# Fitting a minibinder to the helical face of a response regulator

The surface covered by this binder had two parts: a helical stretch with hydrophobic side chains flanked by charges, and a neighbouring patch near the C-terminus. The target was a Hyphomicrobiales response regulator with a CheY-like receiver domain and a helix-turn-helix DNA-binding domain. All structures and binding effects here were computed rather than measured, and may be mistaken.

Target sequence: MMVGLTGRAPEVSLPRPDGAPTPVAEGSDMHLIIVDDHPLFRDALSSAVRLAFPAADVEEADGIESACAALSRGRSIDLTLLDLTMQGVNGFDGLIAIRTRFPRIPVLVVSGLDDPRIVREALSHGAAGFVPKAAGKPVLIRAITDVLNGAVFVPEGLSGPAEAPGRKAGKPPIAERIAELTPQQVRVLLMIRQGKLNKQIAHELGVGDSTVKAHVSEILRKLGVISRTQIVIETANLDYDNIMSTLPSN

Starting binder: DFARILALIREAGGDVDVLMQRYQRIVRYHRRLKREGRSTPESRRRFDAAVAFALDQIEKALQ

The two are predicted to dock like this:
Amino acid sequence: MMVGLTGRAPEVSLPRPDGAPTPVAEGSDMHLIIVDDHPLFRDALSSAVRLAFPAADVEEADGIESACAALSRGRSIDLTLLDLTMQGVNGFDGLIAIRTRFPRIPVLVVSGLDDPRIVREALSHGAAGFVPKAAGKPVLIRAITDVLNGAVFVPEGLSGPAEAPGRKAGKPPIAERIAELTPQQVRVLLMIRQGKLNKQIAHELGVGDSTVKAHVSEILRKLGVISRTQIVIETANLDYDNIMSTLPSN
Amino acid sequence: DFARILALIREAGGDVDVLMQRYQRIVRYHRRLKREGRSTPESRRRFDAAVAFALDQIEKALQ
């Protein structure tokens, strides 16, 4: 890509490492790919992203093959926005293909589907987050910001459990594993489930970023998982519905 | 017991520190039952439900 074709302004000389809500003004370009086969929605997404992140380089693709071609060109891509409901794409095959071929590029799913089981399955295939198309621009912008800062984004009301009838016999029940967390680690766990950035968690707890990273590492170890996405999945397996049947309602 | 602790969680309102203290009592009670050899499938189911409820209340209070 030629510099004159992109028309880029000189970059800001100071990086913005804190996970602040305005990452597009930092000393490096942000590059996103939007993958959606609906031209009007793709244009609306692109416009929303460019308005919220004016320095962003936004590429568009209308299918998985064109998305993979764009991702293969060797330029640094910071985030893929992926629609699940494209013609000719079965279920999660597009997400799986991109995650398998480009495991370092986070994928935020933006979909007309809003079933918690769909959200959960997307996360299990390595999505960094899920935003319903109906959620609106402010939610989308928050999700993009969160994912770029290393958080997993799950919309409120869609974090309900997928059915997980067969837990692995080698791990204790999730409640037992959570019981090994310190009170501060429980707070961090719940903030992770809410999609908060490490910087936000550090601010709310009154601690440094390195302390939050240490808490996250211990949470991963004690839960027996390897990623923030898996934290959300494993903790969604709590049998919340049984609490209503076994406890006094009031 | 679990039922009493859960009632106290409902009474805590949105105070995260109080909710966390109540949650810790659930964990301590469960550990006591295990240490004394008194953990049953029933008590484990109640523990799972109590943890789920306490964490839901804390999560809402953190918003």

The binder had 63 residues, so every higher number below belongs to the target. Its second helix lay across A179, P183 and V186, with salt bridges from D17 to R187, R31 to E180 and K34 to E176. Its third helix set F47, V51, L55, I58 and L62 along A175, I178 and L190, and also reached L238 and Y240.

## E59G

Against the starting design, the E59G variant was predicted to be the stronger binder. In helix 3, E59 had leaned on L190, R193 and Q194 and formed a salt bridge with R193. Glycine kept only the backbone hydrogen bond to Q194, while F53 picked up Y240. Removing the side chain may have let the helix settle more favorably. This variant became the current lead.

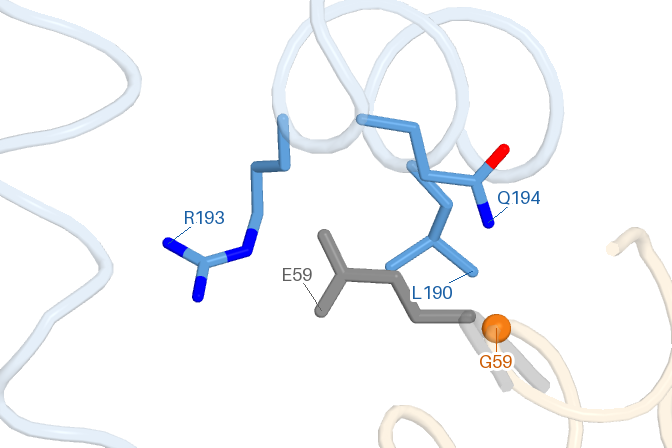
E59G, with the old residue in gray, the new in orange, and target L190, R193 and Q194 in blue. Dashes in these pictures mark polar contacts in a single prediction; the text counts only contacts that most of the models share.

## F2A, Y23I and L62T

Together, F2A, Y23I and L62T greatly weakened predicted affinity. Y23 had hydrogen-bonded to the I178 backbone, which isoleucine's side chain cannot do, and L62 had covered L190; F2 had no regular partner. No reliable bound arrangement emerged to apportion the blame, and the mutations were dropped.

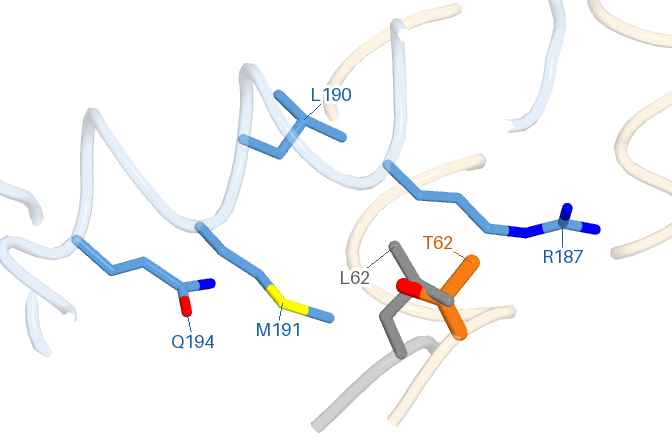
L62T with target R187, L190, M191 and Q194.

## R44N, F53L and L62M

Put simply, R44N, F53L and L62M made the modelled binder stick more tightly. M62 reached R187 and M191 as well as L190, plausibly helped by its long, flexible side chain. L53 stayed on Y240, which R10 and A49 now also contacted, while N44 gave up arginine's contacts with P173 and E176. No single mutation could be credited, and all three entered the current lead.

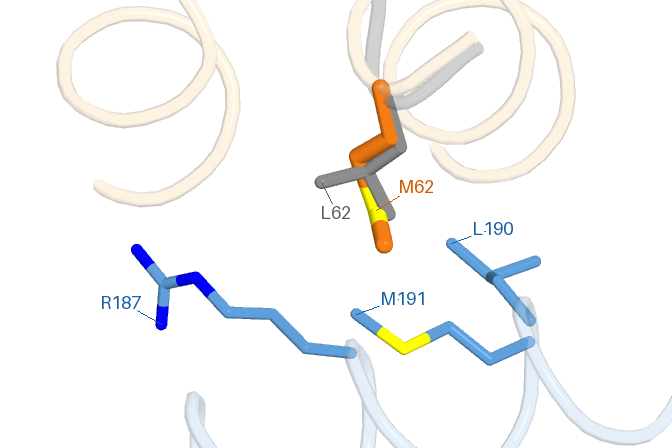
L62M with target R187, L190 and M191, the old binder overlaid on the new pose.

## V51M, A52S and L53W

With V51M, A52S and L53W, the variant was expected to fall far behind the current lead. M51 left L238 for I178 and A179, and both S52 and W53 abandoned Y240 for I243. The binder shifted, perhaps because the middle of helix 3 had become too bulky for its seat.

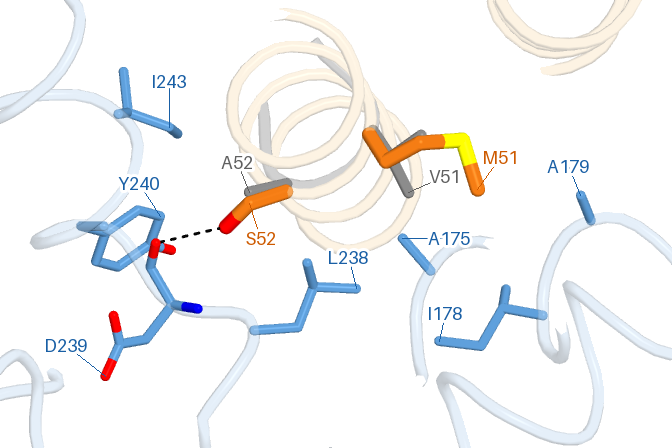
A52S and V51M with target A175, I178, L238, Y240 and I243, the old binder overlaid on the new pose.

## L55F

Compared with the current lead, L55F was predicted to be the weaker binder. Leucine had rested on I178; phenylalanine added V186, L189 and L190, although F2 lost M244. The richer local packing did not explain the decline.

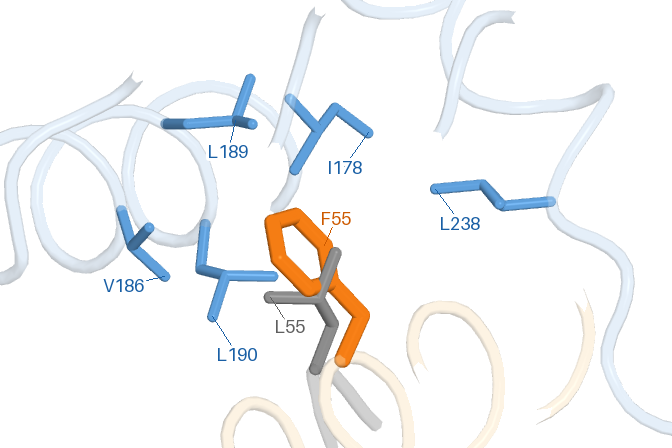
L55F among target I178, V186, L189, L190 and L238.

## A49H, L55F and Q63N

Combining A49H, L55F and Q63N cut computed affinity sharply. A49 had sat against Y240 and I243, whereas histidine met L247 in a displaced binder. F55 left I178 for L189, L190, R193 and L238, and residue 63 still only grazed Q194. Since L55F alone had cost less, crowding at position 49 was a reasonable suspect.

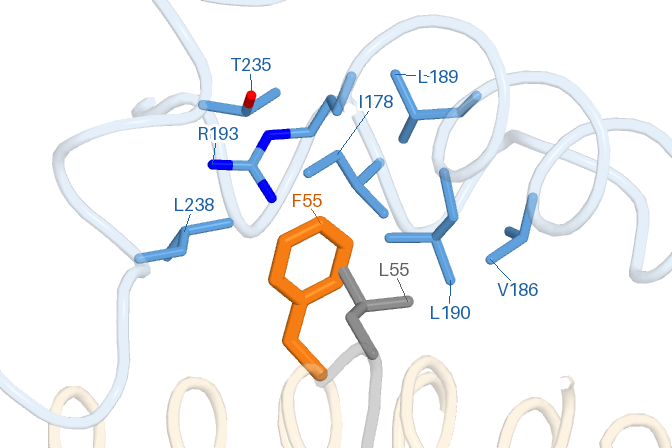
L55F with target I178, L189, L190, R193 and L238.

## R10K, K34S and Q63R

R10K, K34S and Q63R left the binder with a much looser predicted grip. K10 lost arginine's hydrogen bond to Y240, S34 lost the salt bridge to E176, and R63 found no lasting partner. The binder moved, also parting D17 from R187 and H30 from E176, so the cost probably reflected several broken polar links.

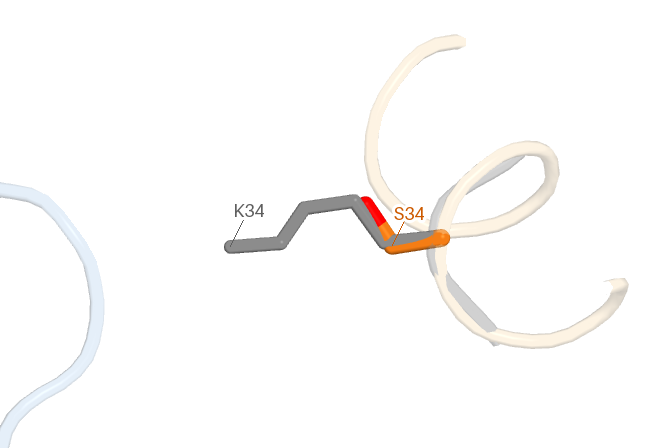
K34S, with the old binder overlaid on the new pose.

## D17L

Had D17L gone ahead, the predicted binding would have been far poorer than the current lead's. The aspartate on helix 2 had paired with R187, while leucine made no consistent contact. Coming from a single mutation, this was good evidence that the salt bridge mattered.

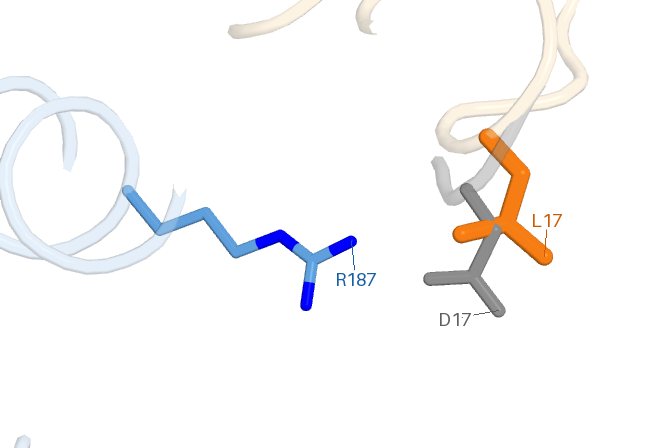
D17L with target R187.

## D48S

Beside the current lead, D48S was modelled as about an equally good binder. Aspartate had lain against A175; serine merely brushed A175, L238 and N242. The binder shifted, losing some contact with Y240 and M244 while H30 packed against E176 and A52 against N242. These changes apparently balanced, and the current lead stayed.

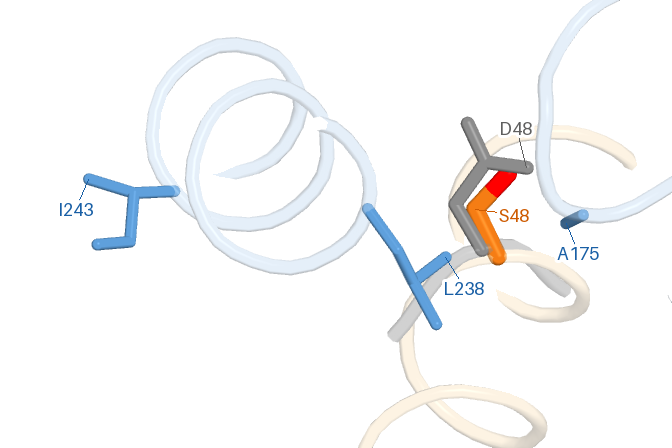
D48S near target A175, L238 and I243.

## R10Y, D48S and D56R

The combination of R10Y, D48S and D56R improved predicted affinity. D56 had lacked a stable partner, but R56 lay against Y240 and formed a salt bridge with D241. Y10 gave up the hydrogen bond to Y240, and S48 made only glancing contacts. As D48S alone had been roughly neutral, placing a positive charge near D241 seemed the likeliest explanation, though it was not tested separately. This became the current lead.

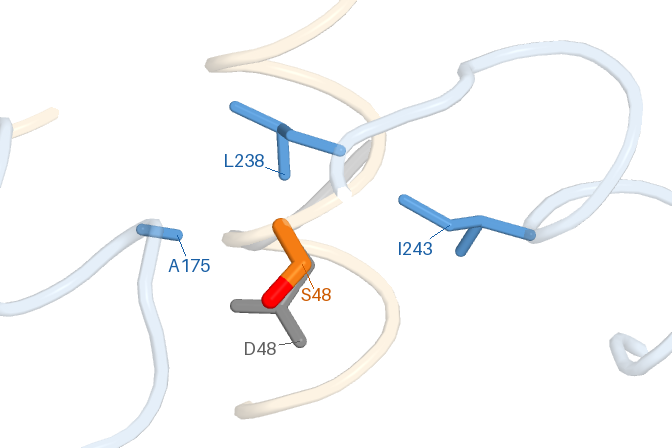
D48S with target A175, L238 and I243.

## Y23R, H30L and A49G

In short, Y23R, H30L and A49G made the modelled binder hold on far less tightly. R23 kept the hydrogen bond to the I178 backbone and added one to that of L181, but L30 lost histidine's bond to E176. G49 no longer filled the space against Y240 and I243. The binder shifted, and those losses presumably outweighed arginine's gains.

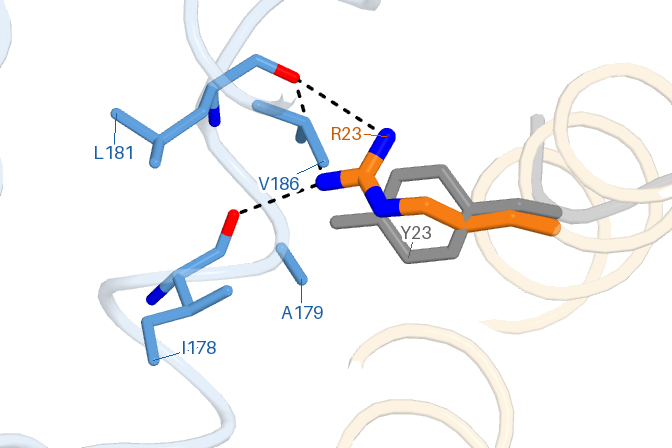
Y23R with target I178, A179, L181 and V186.

## D17G, L53V and L55E

Adopting D17G, L53V and L55E would have given a far weaker predicted binder than the current lead. No dependable complex was obtained. Judging from the old contacts, G17 removed the R187 salt bridge, V53 shortened the side chain facing Y240, and E55 put a charge beside hydrophobic I178.

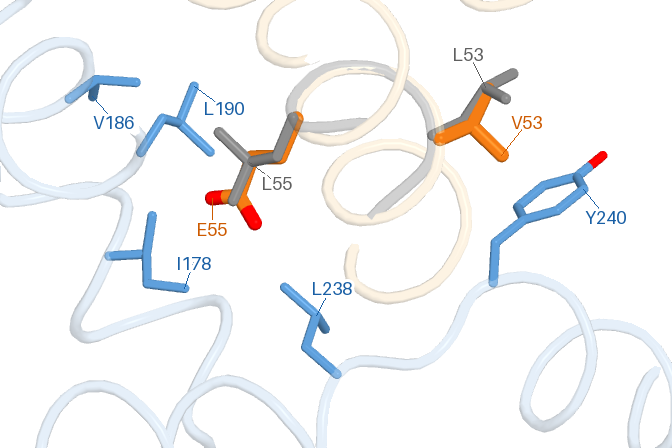
L55E and L53V, overlaid on the earlier pose, with target I178, V186, L190, L238 and Y240.

## F47T

Relative to the current lead, F47T was predicted to be much the weaker binder. The phenyl ring had covered A175 and E176, and threonine held neither. No other contact changed, which suggested that the ring's own packing was important.

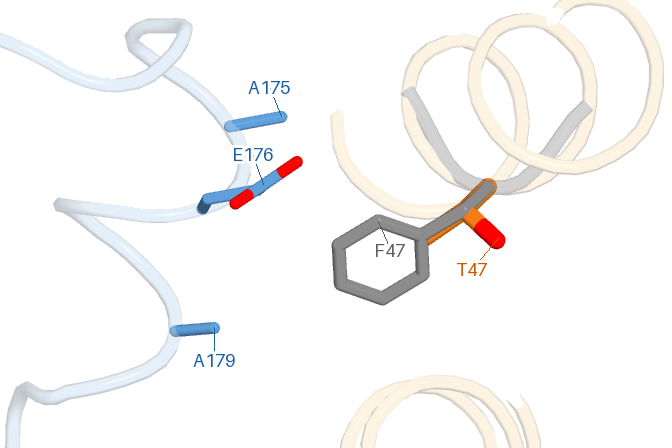
F47T beside target A175, E176 and A179.

## A49S

A49S lowered the computed affinity. Alanine's methyl group had nestled against Y240 and I243, whereas serine only skimmed N242. F2 also lost M244 and L247, and E42 lost P248. Even a small hydroxyl seemed unwelcome at this close, nonpolar contact.

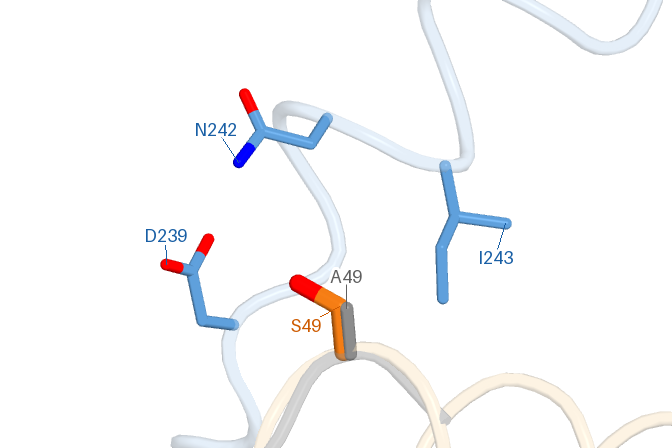
A49S with target D239, N242 and I243, the old binder overlaid on the new pose.

## L6M, V27F and L53I

L6M, V27F and L53I loosened the predicted hold greatly. F27 added I178 to valine's contact with A179, but the binder shifted and Y23 lost its hydrogen bond to I178. I53 came off Y240, and M6 lost leucine's faint contacts with Y240 and M244. The larger ring may have wedged helix 2 out of position, though its effect was not isolated.

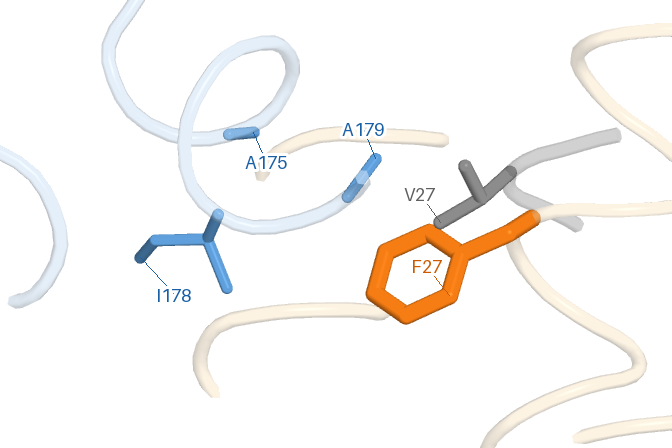
V27F with target A175, I178 and A179.

## I58M

With I58M in place, the variant was expected roughly to match the current lead. Isoleucine had pressed against L190, while methionine only brushed V186 and L190. Close packing here appeared dispensable, but with nothing gained, I58 was retained.

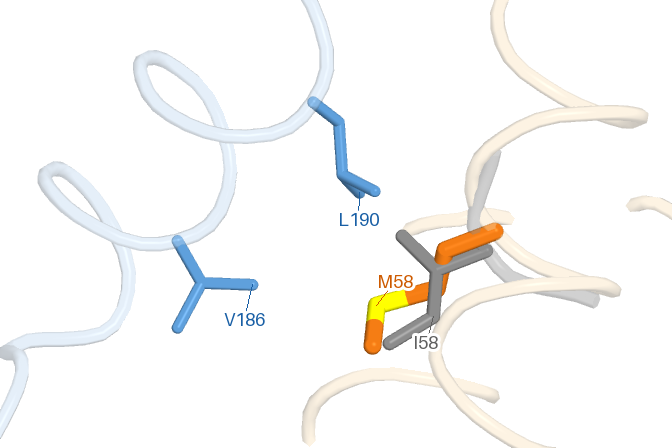
I58M near target V186 and L190.

## F2Y, F47H and A52V

Against the current lead, the F2Y, F47H and A52V variant was predicted to bind far more weakly. F2 had contacted M244 and L247, F47 had covered A175 and E176, and A52 had fitted against L238 and Y240. More polar rings and a bulkier residue 52 could each have hurt, but without a trustworthy model of the complex this remained conjecture.

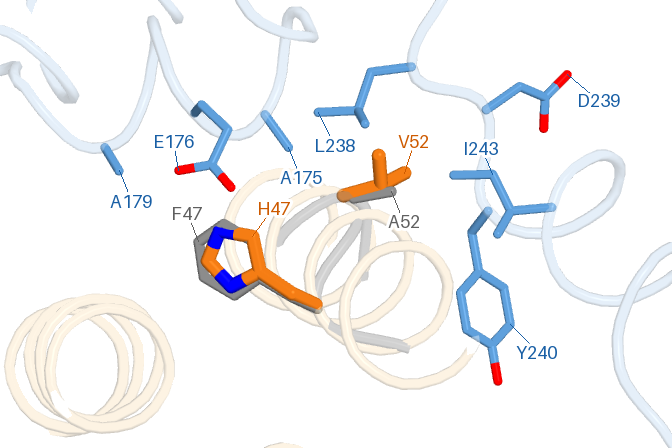
A52V and F47H, overlaid on the earlier pose, with target A175, E176, L238 and Y240.

## The final design and what the target favored

The best design carried R10Y, R44N, D48S, F53L, D56R, E59G and L62M. It was predicted to bind far better than the starting design, with a confidently modelled interface.

Final binder: DFARILALIYEAGGDVDVLMQRYQRIVRYHRRLKREGRSTPESNRRFSAAVALALRQIGKAMQ

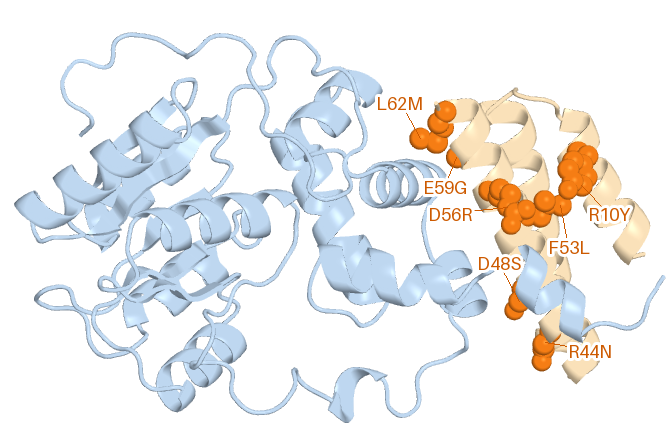
The final complex, with the target in pale blue, the binder in pale orange and side chains changed from the start as orange spheres.

The predictions favored a closely fitted hydrophobic centre bordered by complementary charges. Single mutations made the strongest case for an acid at binder position 17, facing R187, and a large nonpolar ring at 47, over A175 and E176. They also favored alanine over serine at 49 and leucine over phenylalanine at 55. Glycine was preferred to glutamate at 59, while positions 48 and 58 tolerated the substitutions tried.

Less directly, combined mutations supported arginine at 56 near D241, methionine at 62 across L190 and M191, and leucine at 53 on Y240. They also argued for keeping Y23 bonded to the I178 backbone, and H30 and K34 engaged with E176.

The changes to avoid, on these predictions, were stripping the polar partners from R187 and E176, putting polarity into the hydrophobic contacts, and probably enlarging V27, V51 or A52. Touching more of the target did not by itself improve predicted binding.